# A nanobody against a B3/B4 tRNA-binding domain-containing protein

The starting design was a 120-residue nanobody that sat against a B3/B4 tRNA-binding domain-containing protein mainly through CDR3, supported by CDR1 and CDR2. Nothing was assayed; all structures and effects on binding are a model's predictions.

Target sequence: MSTLHPQFEPLTYRLAWNGDFKLTPPRPERAELTEDRKKAVRSLLRAGGYKPSGRGRPASESLVKAFQEERFPQIHPVVDFFNWLSMETGLPISVLDHDLVVGDWEFRLGQPGESYIFNPSGQELKVEGLLLLADQDGATGSPVKDAQRTKISESTRNFLVVVWGTADLPESLARAAKEIEEWAPRLHLVSLS

Starting nanobody: EVQLAESGGGLVEPGGSLRLSCAASGRIFSLYDMGWGRQAPGKQRELVATISDTGSTDYVDSVKGRFTISRDNAKNTVYLQMNSLKPEDTAVYYCNAEDTVSPSFSRESWGQGTQVTVSS

This is the structural model for those sequences.
Amino acid sequence: MSTLHPQFEPLTYRLAWNGDFKLTPPRPERAELTEDRKKAVRSLLRAGGYKPSGRGRPASESLVKAFQEERFPQIHPVVDFFNWLSMETGLPISVLDHDLVVGDWEFRLGQPGESYIFNPSGQELKVEGLLLLADQDGATGSPVKDAQRTKISESTRNFLVVVWGTADLPESLARAAKEIEEWAPRLHLVSLS
Amino acid sequence: EVQLAESGGGLVEPGGSLRLSCAASGRIFSLYDMGWGRQAPGKQRELVATISDTGSTDYVDSVKGRFTISRDNAKNTVYLQMNSLKPEDTAVYYCNAEDTVSPSFSRESWGQGTQVTVSS
Repeated sequence: MSTLHPQFEPLTYRLAWNGDFKLTPPRPERAELTEDRKKAVRSLLRAGGYKPSGRGRPASESLVKAFQEERFPQIHPVVDFFNWLSMETGLPISVLDHDLVVGDWEFRLGQPGESYIFNPSGQELKVEGLLLLADQDGATGSPVKDAQRTKISESTRNFLVVVWGTADLPESLARAAKEIEEWAPRLHLVSLS
Repeated sequence: EVQLAESGGGLVEPGGSLRLSCAASGRIFSLYDMGWGRQAPGKQRELVATISDTGSTDYVDSVKGRFTISRDNAKNTVYLQMNSLKPEDTAVYYCNAEDTVSPSFSRESWGQGTQVTVSS
């Protein structure tokens, strides 16, 4: 049975939010995806044999493509902040509705034949060998796409945030932690536990 | 929001072929996962074919080998080539677009549909 990548170094946050949709998080002004960042994140995903390509590429790469095509998303102040942070650091970031997480959660690799639905249309992501976060009901998110079951909505007030970090990018990881600490009070996010 | 307009439906004999087209409005087409769903009378709509923004395709078993989805990003158009049609393929066919750029949020859009009738 494959083990997690030895350089895997996530940041996890439980954040409570007051629901102020008028807040304006920062917006990206340039793409910051270097070959070193891309290589390090893809290496993280390959540890269990997963092949990060096409639809299965790291979420941070999809955000760069959207920025380059002048379509960087503006959806939800909290999600927009973390999408910006993903652009700035090159690290994939999941933003889950913590109230929809069932029981305890853990990091693990996807099992043979495992998949989850990732959008309202019912499309599935095949996750054999992929680093992911799972609760008692199964996968909730990964560095690629978050599971539909635990995705945020307009009613979400309690977030579980995962920065899919690697010790191979220590400056990116340090920047992510610093920016979350600085911006959380400005976005009315309160750390829990 | 993306707007989707399907065309190419019609009446066809069993064993025949049709090609559906879906014109998508806007410059964001290249970022979307696109697809085709169908809804037969009295049934739930089912997604039968999908194509990612990078060209990866997926099909339900009942249409594999007979249907081919493709996209032309320069024309903002998705196609469904339907061969070896059966009466069971009779349905309204809907174009589908999924905005999945953010890993944390997805929004789907569906077109108005085009009727495909396969009759003996």

Numbering runs sequentially along each chain. The CDR3 tip reached target Val95 and Asp146, while its base met the target loop from Phe118 to Gln123. CDR1 lay along target Lys65 to Arg71, and binder Asp33 and Asp53 faced a basic patch formed by Arg55, Arg57 and Lys65.

## The CDR2 edge and the flanks of CDR3

The first design changed aspartate 58 to glutamate, at a CDR2 position with no steady contact. Predicted affinity was essentially unchanged, and the starting design remained the current lead. The longer acid formed a salt bridge with target Arg55, but binder Thr54 left target Gly54, perhaps offsetting it.

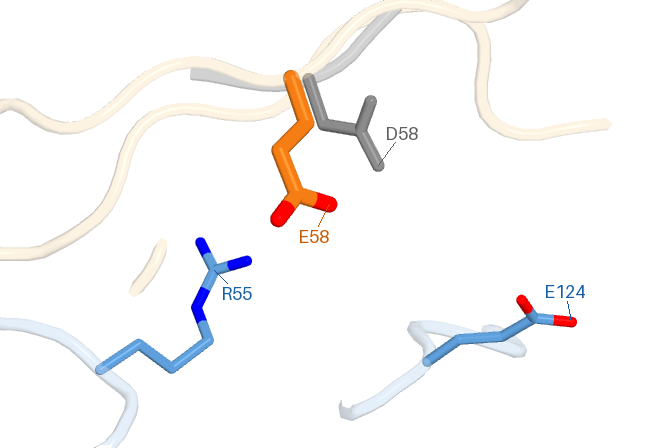
Aspartate 58 to glutamate beside target Arg55 and Glu124, with the old side chain gray, the new one orange and target residues blue. In every panel, a dashed line is a polar contact in that particular model; the text follows the consensus of the predictions, so the two can differ.

Serine 106 to proline replaced a CDR3 residue that lay against target Asn119 and Pro120 and hydrogen-bonded to Lys151. This was predicted to diminish binding greatly. Proline touched only target Phe118, and the nanobody shifted, losing several CDR1 contacts. The missing hydroxyl and constrained backbone may both have mattered.

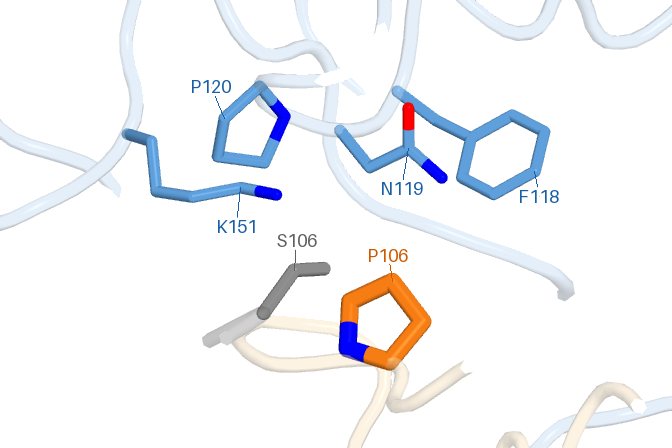
Serine 106 to proline, with target Phe118, Asn119, Pro120 and Lys151.

Glutamate 98 to asparagine altered a CDR3 residue that touched target Asn119 and hydrogen-bonded to Ser121 through both that serine's backbone and its side chain. Predicted affinity increased, making this the current lead. Asparagine kept the Asn119 contact and the side-chain bond, while some contacts elsewhere disappeared. The contacts do not explain the gain, though a short neutral amide may be easier to bury than an acid.

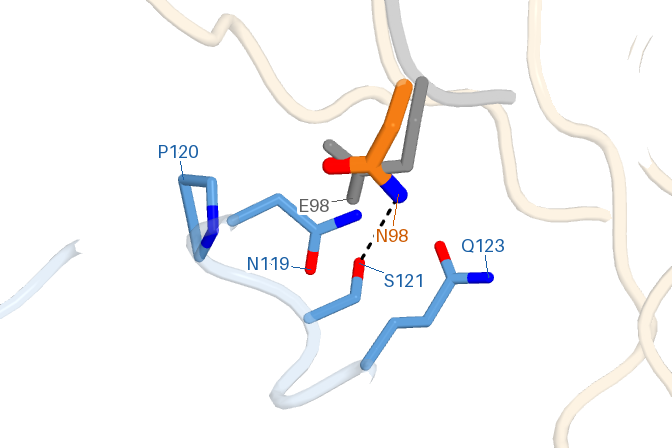
Glutamate 98 to asparagine beside target Asn119, Ser121 and Gln123.

## The CDR1 rim

Next came isoleucine 28 to phenylalanine, where the current lead made no consistent contact. The change was predicted to boost binding and was carried forward. The ring rested on target Glu70 and Arg71, and binder Leu31 regained target Glu69, although binder Ser106 lost its contacts. The larger side chain probably spanned a gap that isoleucine filled unreliably.

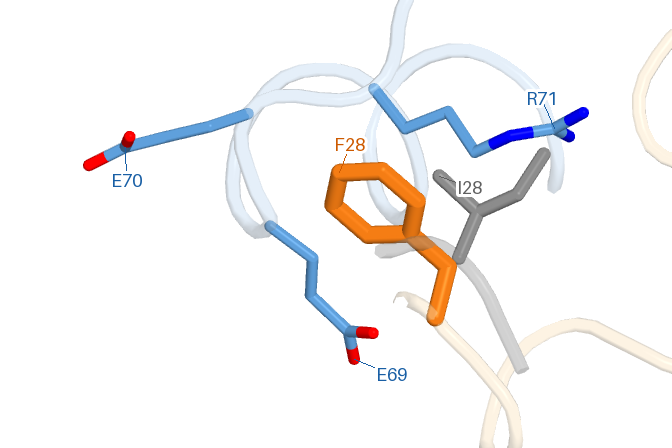
Isoleucine 28 to phenylalanine, with target Glu69, Glu70 and Arg71.

## The tip and stem of CDR3

One design combined aspartate 58 to threonine, asparagine 96 to glutamine and proline 103 to aspartate. Asp58 had grazed target Arg55, Asn96 had hydrogen-bonded to target Ser121, and Pro103 had touched target Ala59 while making a backbone bond to Asp146. The design was far less likely to bind, by the model, which could not place it reliably. Losing proline may have loosened the tip, but no single change can be blamed.

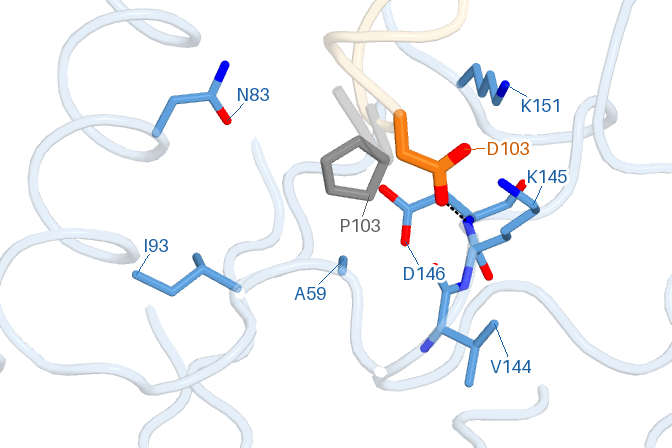
Proline 103 to aspartate among target Ala59, Asn83, Lys145 and Asp146.

Threonine 100 to phenylalanine enlarged a residue that only brushed target Lys145. Predicted affinity decreased sharply. The ring found target Ser62, but binder Val101, Ser102 and Asp33 lost their respective contacts with target Ala66, Asn83 and Arg55. Its bulk probably displaced the neighbouring loop residues.

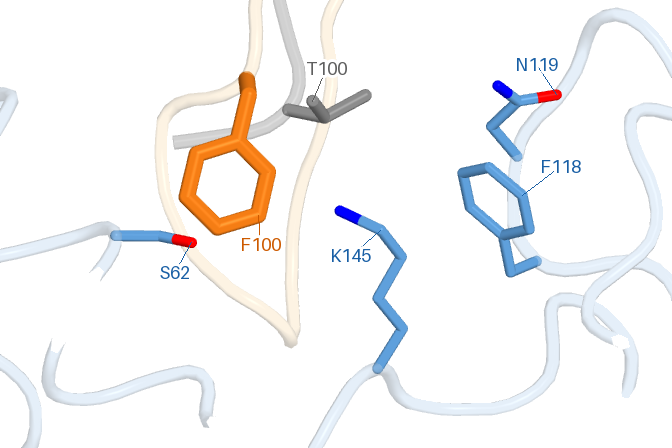
Threonine 100 to phenylalanine, with target Ser62, Phe118 and Lys145.

Asparagine 96 to aspartate, serine 104 to arginine and phenylalanine 105 to lysine came together. Besides Asn96's bond to target Ser121, this involved Ser104's contact with target Val79 and bonds to Asp146 and the Val95 backbone, and Phe105's contact with target Ile75. The combination was predicted to diminish binding severely, and no dependable arrangement emerged. Long charged side chains plausibly fit the tip poorly, though their effects were not separated.

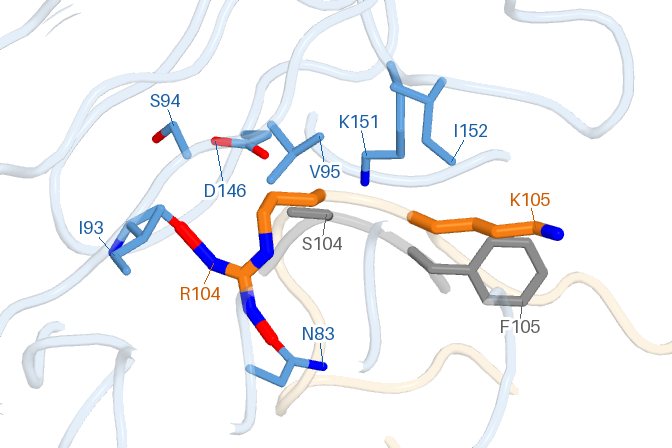
Serine 104 to arginine and phenylalanine 105 to lysine, near target Val95, Asp146 and Ile152.

Asparagine 96 to serine, made alone, shortened that hydrogen-bonding partner of target Ser121. The model judged the design less likely to bind. Serine hardly reached Ser121, and renewed contacts from binder Ser106 to target Pro120 and Lys151 apparently did not compensate.

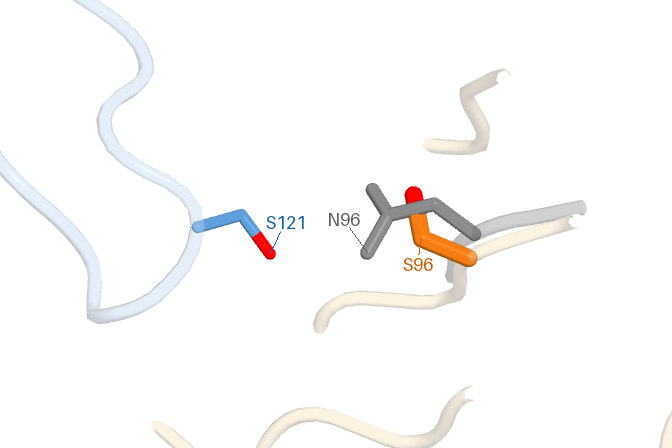
Asparagine 96 to serine opposite target Ser121.

## CDR2 and the basic patch

Threonine 50 to aspartate changed a residue resting against target Gln123. Predicted affinity held about level, so the change was not kept. Aspartate hydrogen-bonded to Gln123 and formed a salt bridge with target Arg55, but binder Asp33 lost its own bridge there. One acid seems simply to have replaced another.

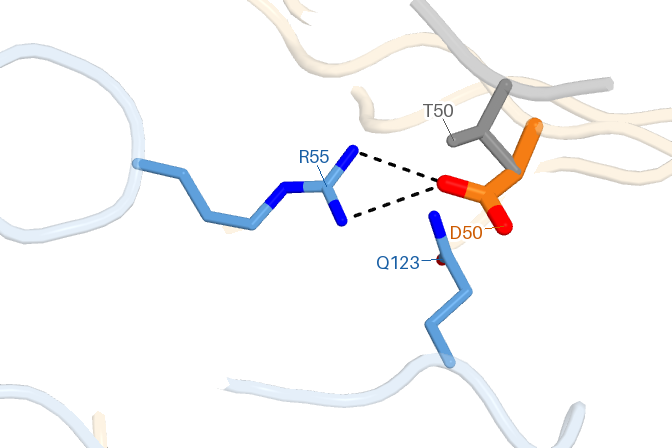
Threonine 50 to aspartate, with target Arg55 and Gln123.

Isoleucine 51 to tyrosine replaced a residue in marginal contact with target Arg55. The design was about as likely to bind, by the model, and the current lead stood. Tyrosine found no lasting partner, suggesting that this position contributes little directly.

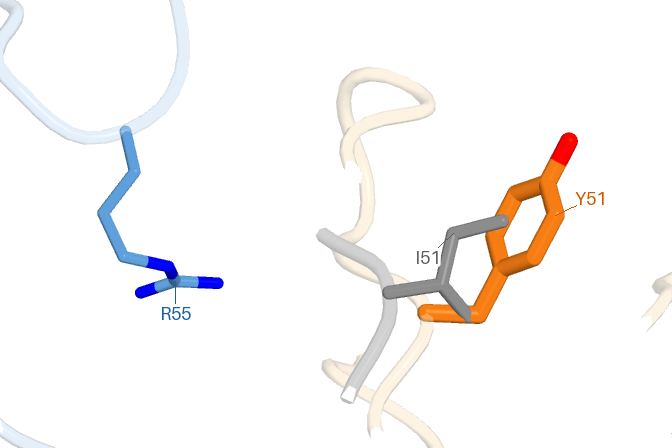
Isoleucine 51 to tyrosine near target Arg55.

Another design joined threonine 50 to valine, serine 52 to lysine and asparagine 98 to threonine. Thr50 had touched target Gln123, Ser52 target Arg55, and Asn98 target Asn119 and Ser121. Predicted affinity decreased steeply, and the complex could not be modelled with confidence. Lysine beside Arg55 could be repulsive, but either accompanying change might also be responsible.

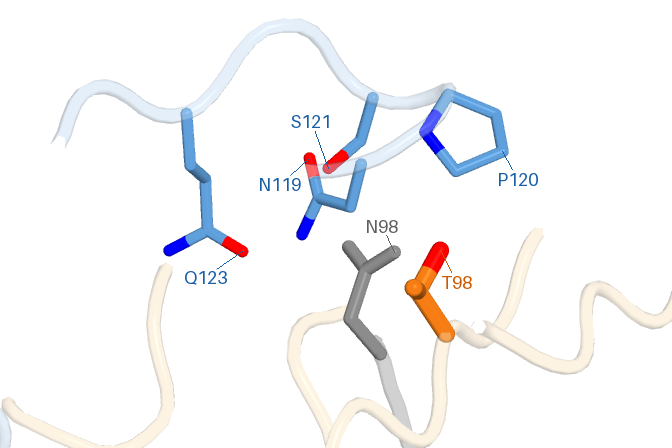
Asparagine 98 to threonine, with target Asn119, Ser121 and Gln123.

## Around the target's Ser121 loop

Asparagine 98 to tyrosine put a ring where the amide had touched target Asn119 and bonded to Ser121. By the model, this design was much less likely to bind. Tyrosine lay against target Phe118 and Asn119, but neither it nor binder Asn96 bonded to Ser121. The ring was probably too large for this polar cluster.

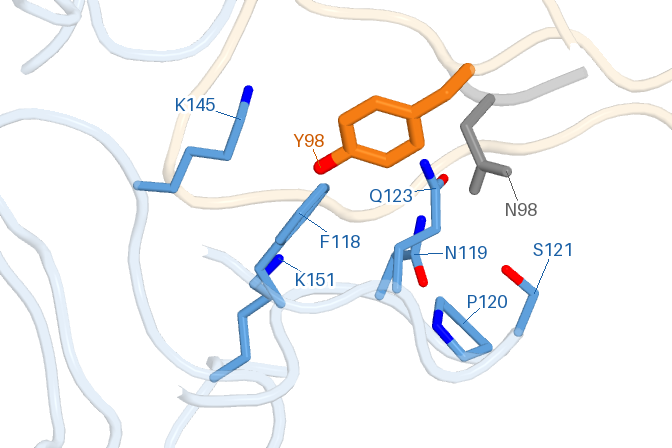
Asparagine 98 to tyrosine beside target Phe118, Asn119 and Ser121.

Asparagine 96 to valine exchanged another partner of target Ser121 for a branched hydrocarbon. This was predicted to diminish binding. Valine only skimmed Ser121, and binder Glu108 also lost its bond there, although binder Asp33 and Asp58 gained polar contacts. Together with the serine result, this suggests that position 96 needs both reach and polarity.

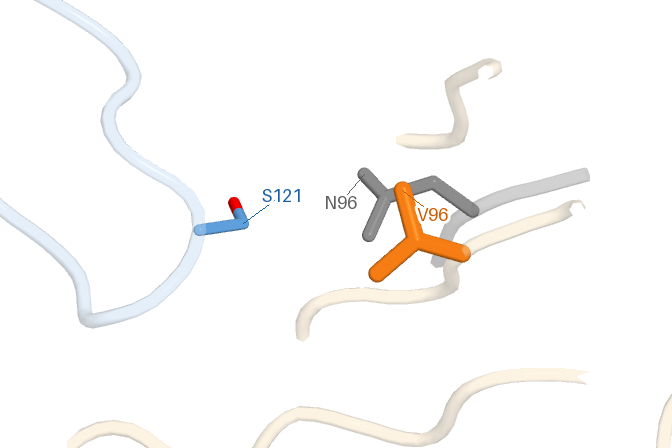
Asparagine 96 to valine opposite target Ser121.

Glutamate 108 to leucine altered a CDR3 residue that leaned on target Pro120 and hydrogen-bonded to Ser121. Predicted affinity decreased. Leucine touched both, but the Ser121 bonds from binder positions 108 and 96 disappeared, as did the bridge from binder Asp33 to target Arg55. Nonpolar contact was apparently a poor substitute.

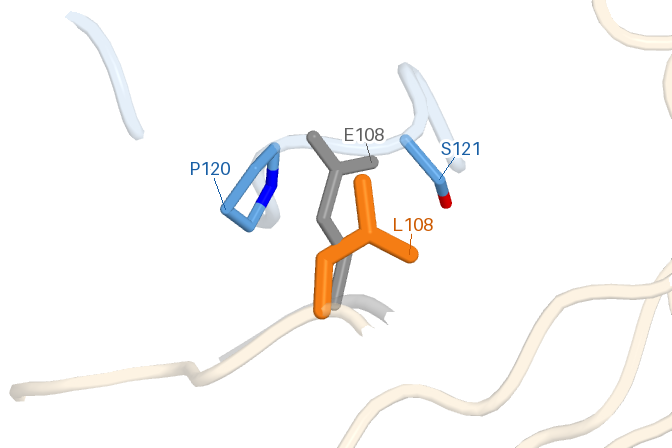
Glutamate 108 to leucine, with target Pro120 and Ser121.

Serine 56 to aspartate in CDR2 was combined with threonine 100 to valine and glutamate 108 to serine. Ser56 had lightly touched target Gly54 and Arg55, Thr100 had brushed target Lys145, and Glu108 had engaged target Pro120 and Ser121. The set was predicted to boost binding and became the current lead. Asp56 made backbone-mediated hydrogen bonds with target Arg55, Val100 grazed target Ser62, Phe118 and Lys145, and Ser108 preserved glutamate's contacts. Binder Ser106 also regained target Asn119 and Lys151. A firmer hold on Arg55 may have helped, but the credit belongs to the combination.

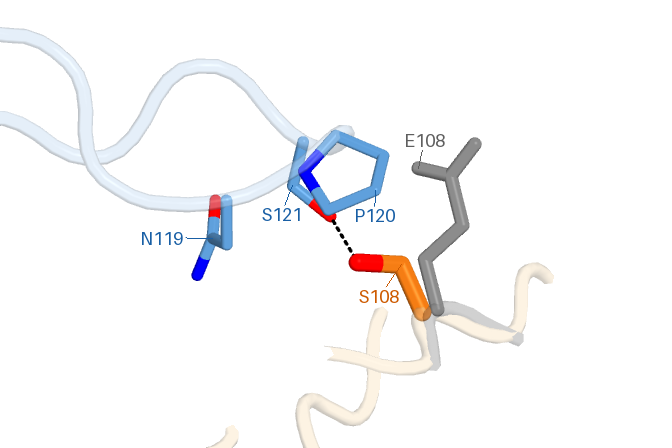
Glutamate 108 to serine beside target Asn119, Pro120 and Ser121.

Serine 106 to threonine added a methyl group to the residue now touching target Asn119 and bonding to Lys151. Predicted affinity stayed about the same, and serine was retained. Threonine kept both contacts and added target Pro120, while binder Ser104 lost some contact with target Val95. Keeping the hydroxyl probably explains why it was tolerated where proline was not.

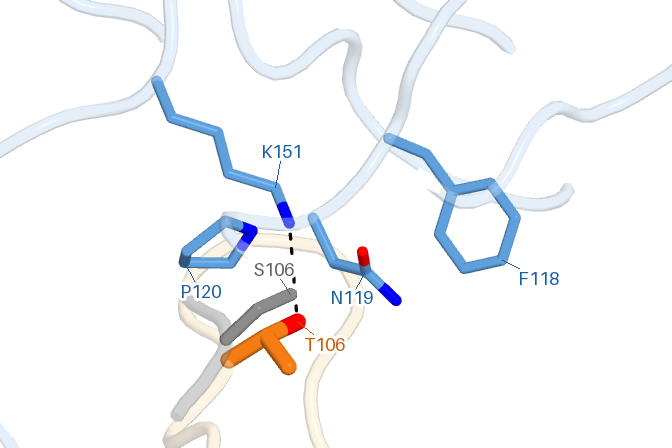
Serine 106 to threonine, with target Asn119, Pro120 and Lys151.

## The whole interface

The best design carried Phe28, Asp56, Asn98, Val100 and Ser108. Its predicted affinity was far above that of the start, and its interface was modelled with confidence.

Final nanobody: EVQLAESGGGLVEPGGSLRLSCAASGRFFSLYDMGWGRQAPGKQRELVATISDTGDTDYVDSVKGRFTISRDNAKNTVYLQMNSLKPEDTAVYYCNANDVVSPSFSRSSWGQGTQVTVSS

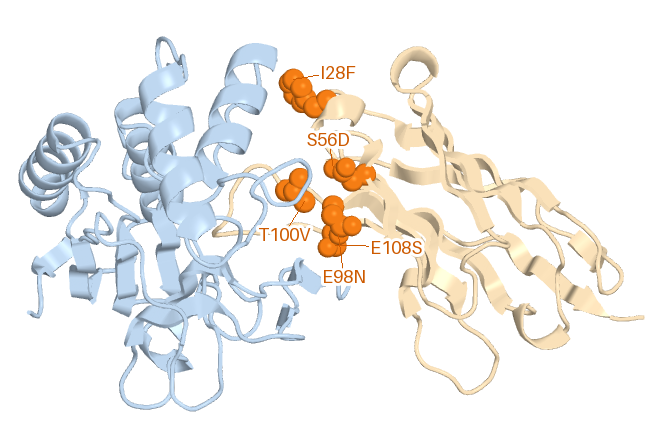
The final complex, with the target pale blue, the binder pale orange and side chains that differ from the start as orange spheres.

The predictions favor compact hydrogen-bonding side chains around target Ser121, with asparagine at binder positions 96 and 98, and a polar partner such as serine or glutamate at 108. They also favor an aromatic ring at 28 against target Glu70 and Arg71, a modest side chain at 100, and serine or threonine at 106 for target Lys151. Binder Asp33 and Asp53 complement the basic patch, though new salt bridges from 50 or 58 brought no predicted gain.

The tip residues Pro103, Ser104 and Phe105 seem best preserved, although they were only changed in combinations. The predictions argue against large rings at 98 or 100, proline at 106, serine at 96, and nonpolar replacements at 96 or 108 that give up hydrogen bonds to target Ser121.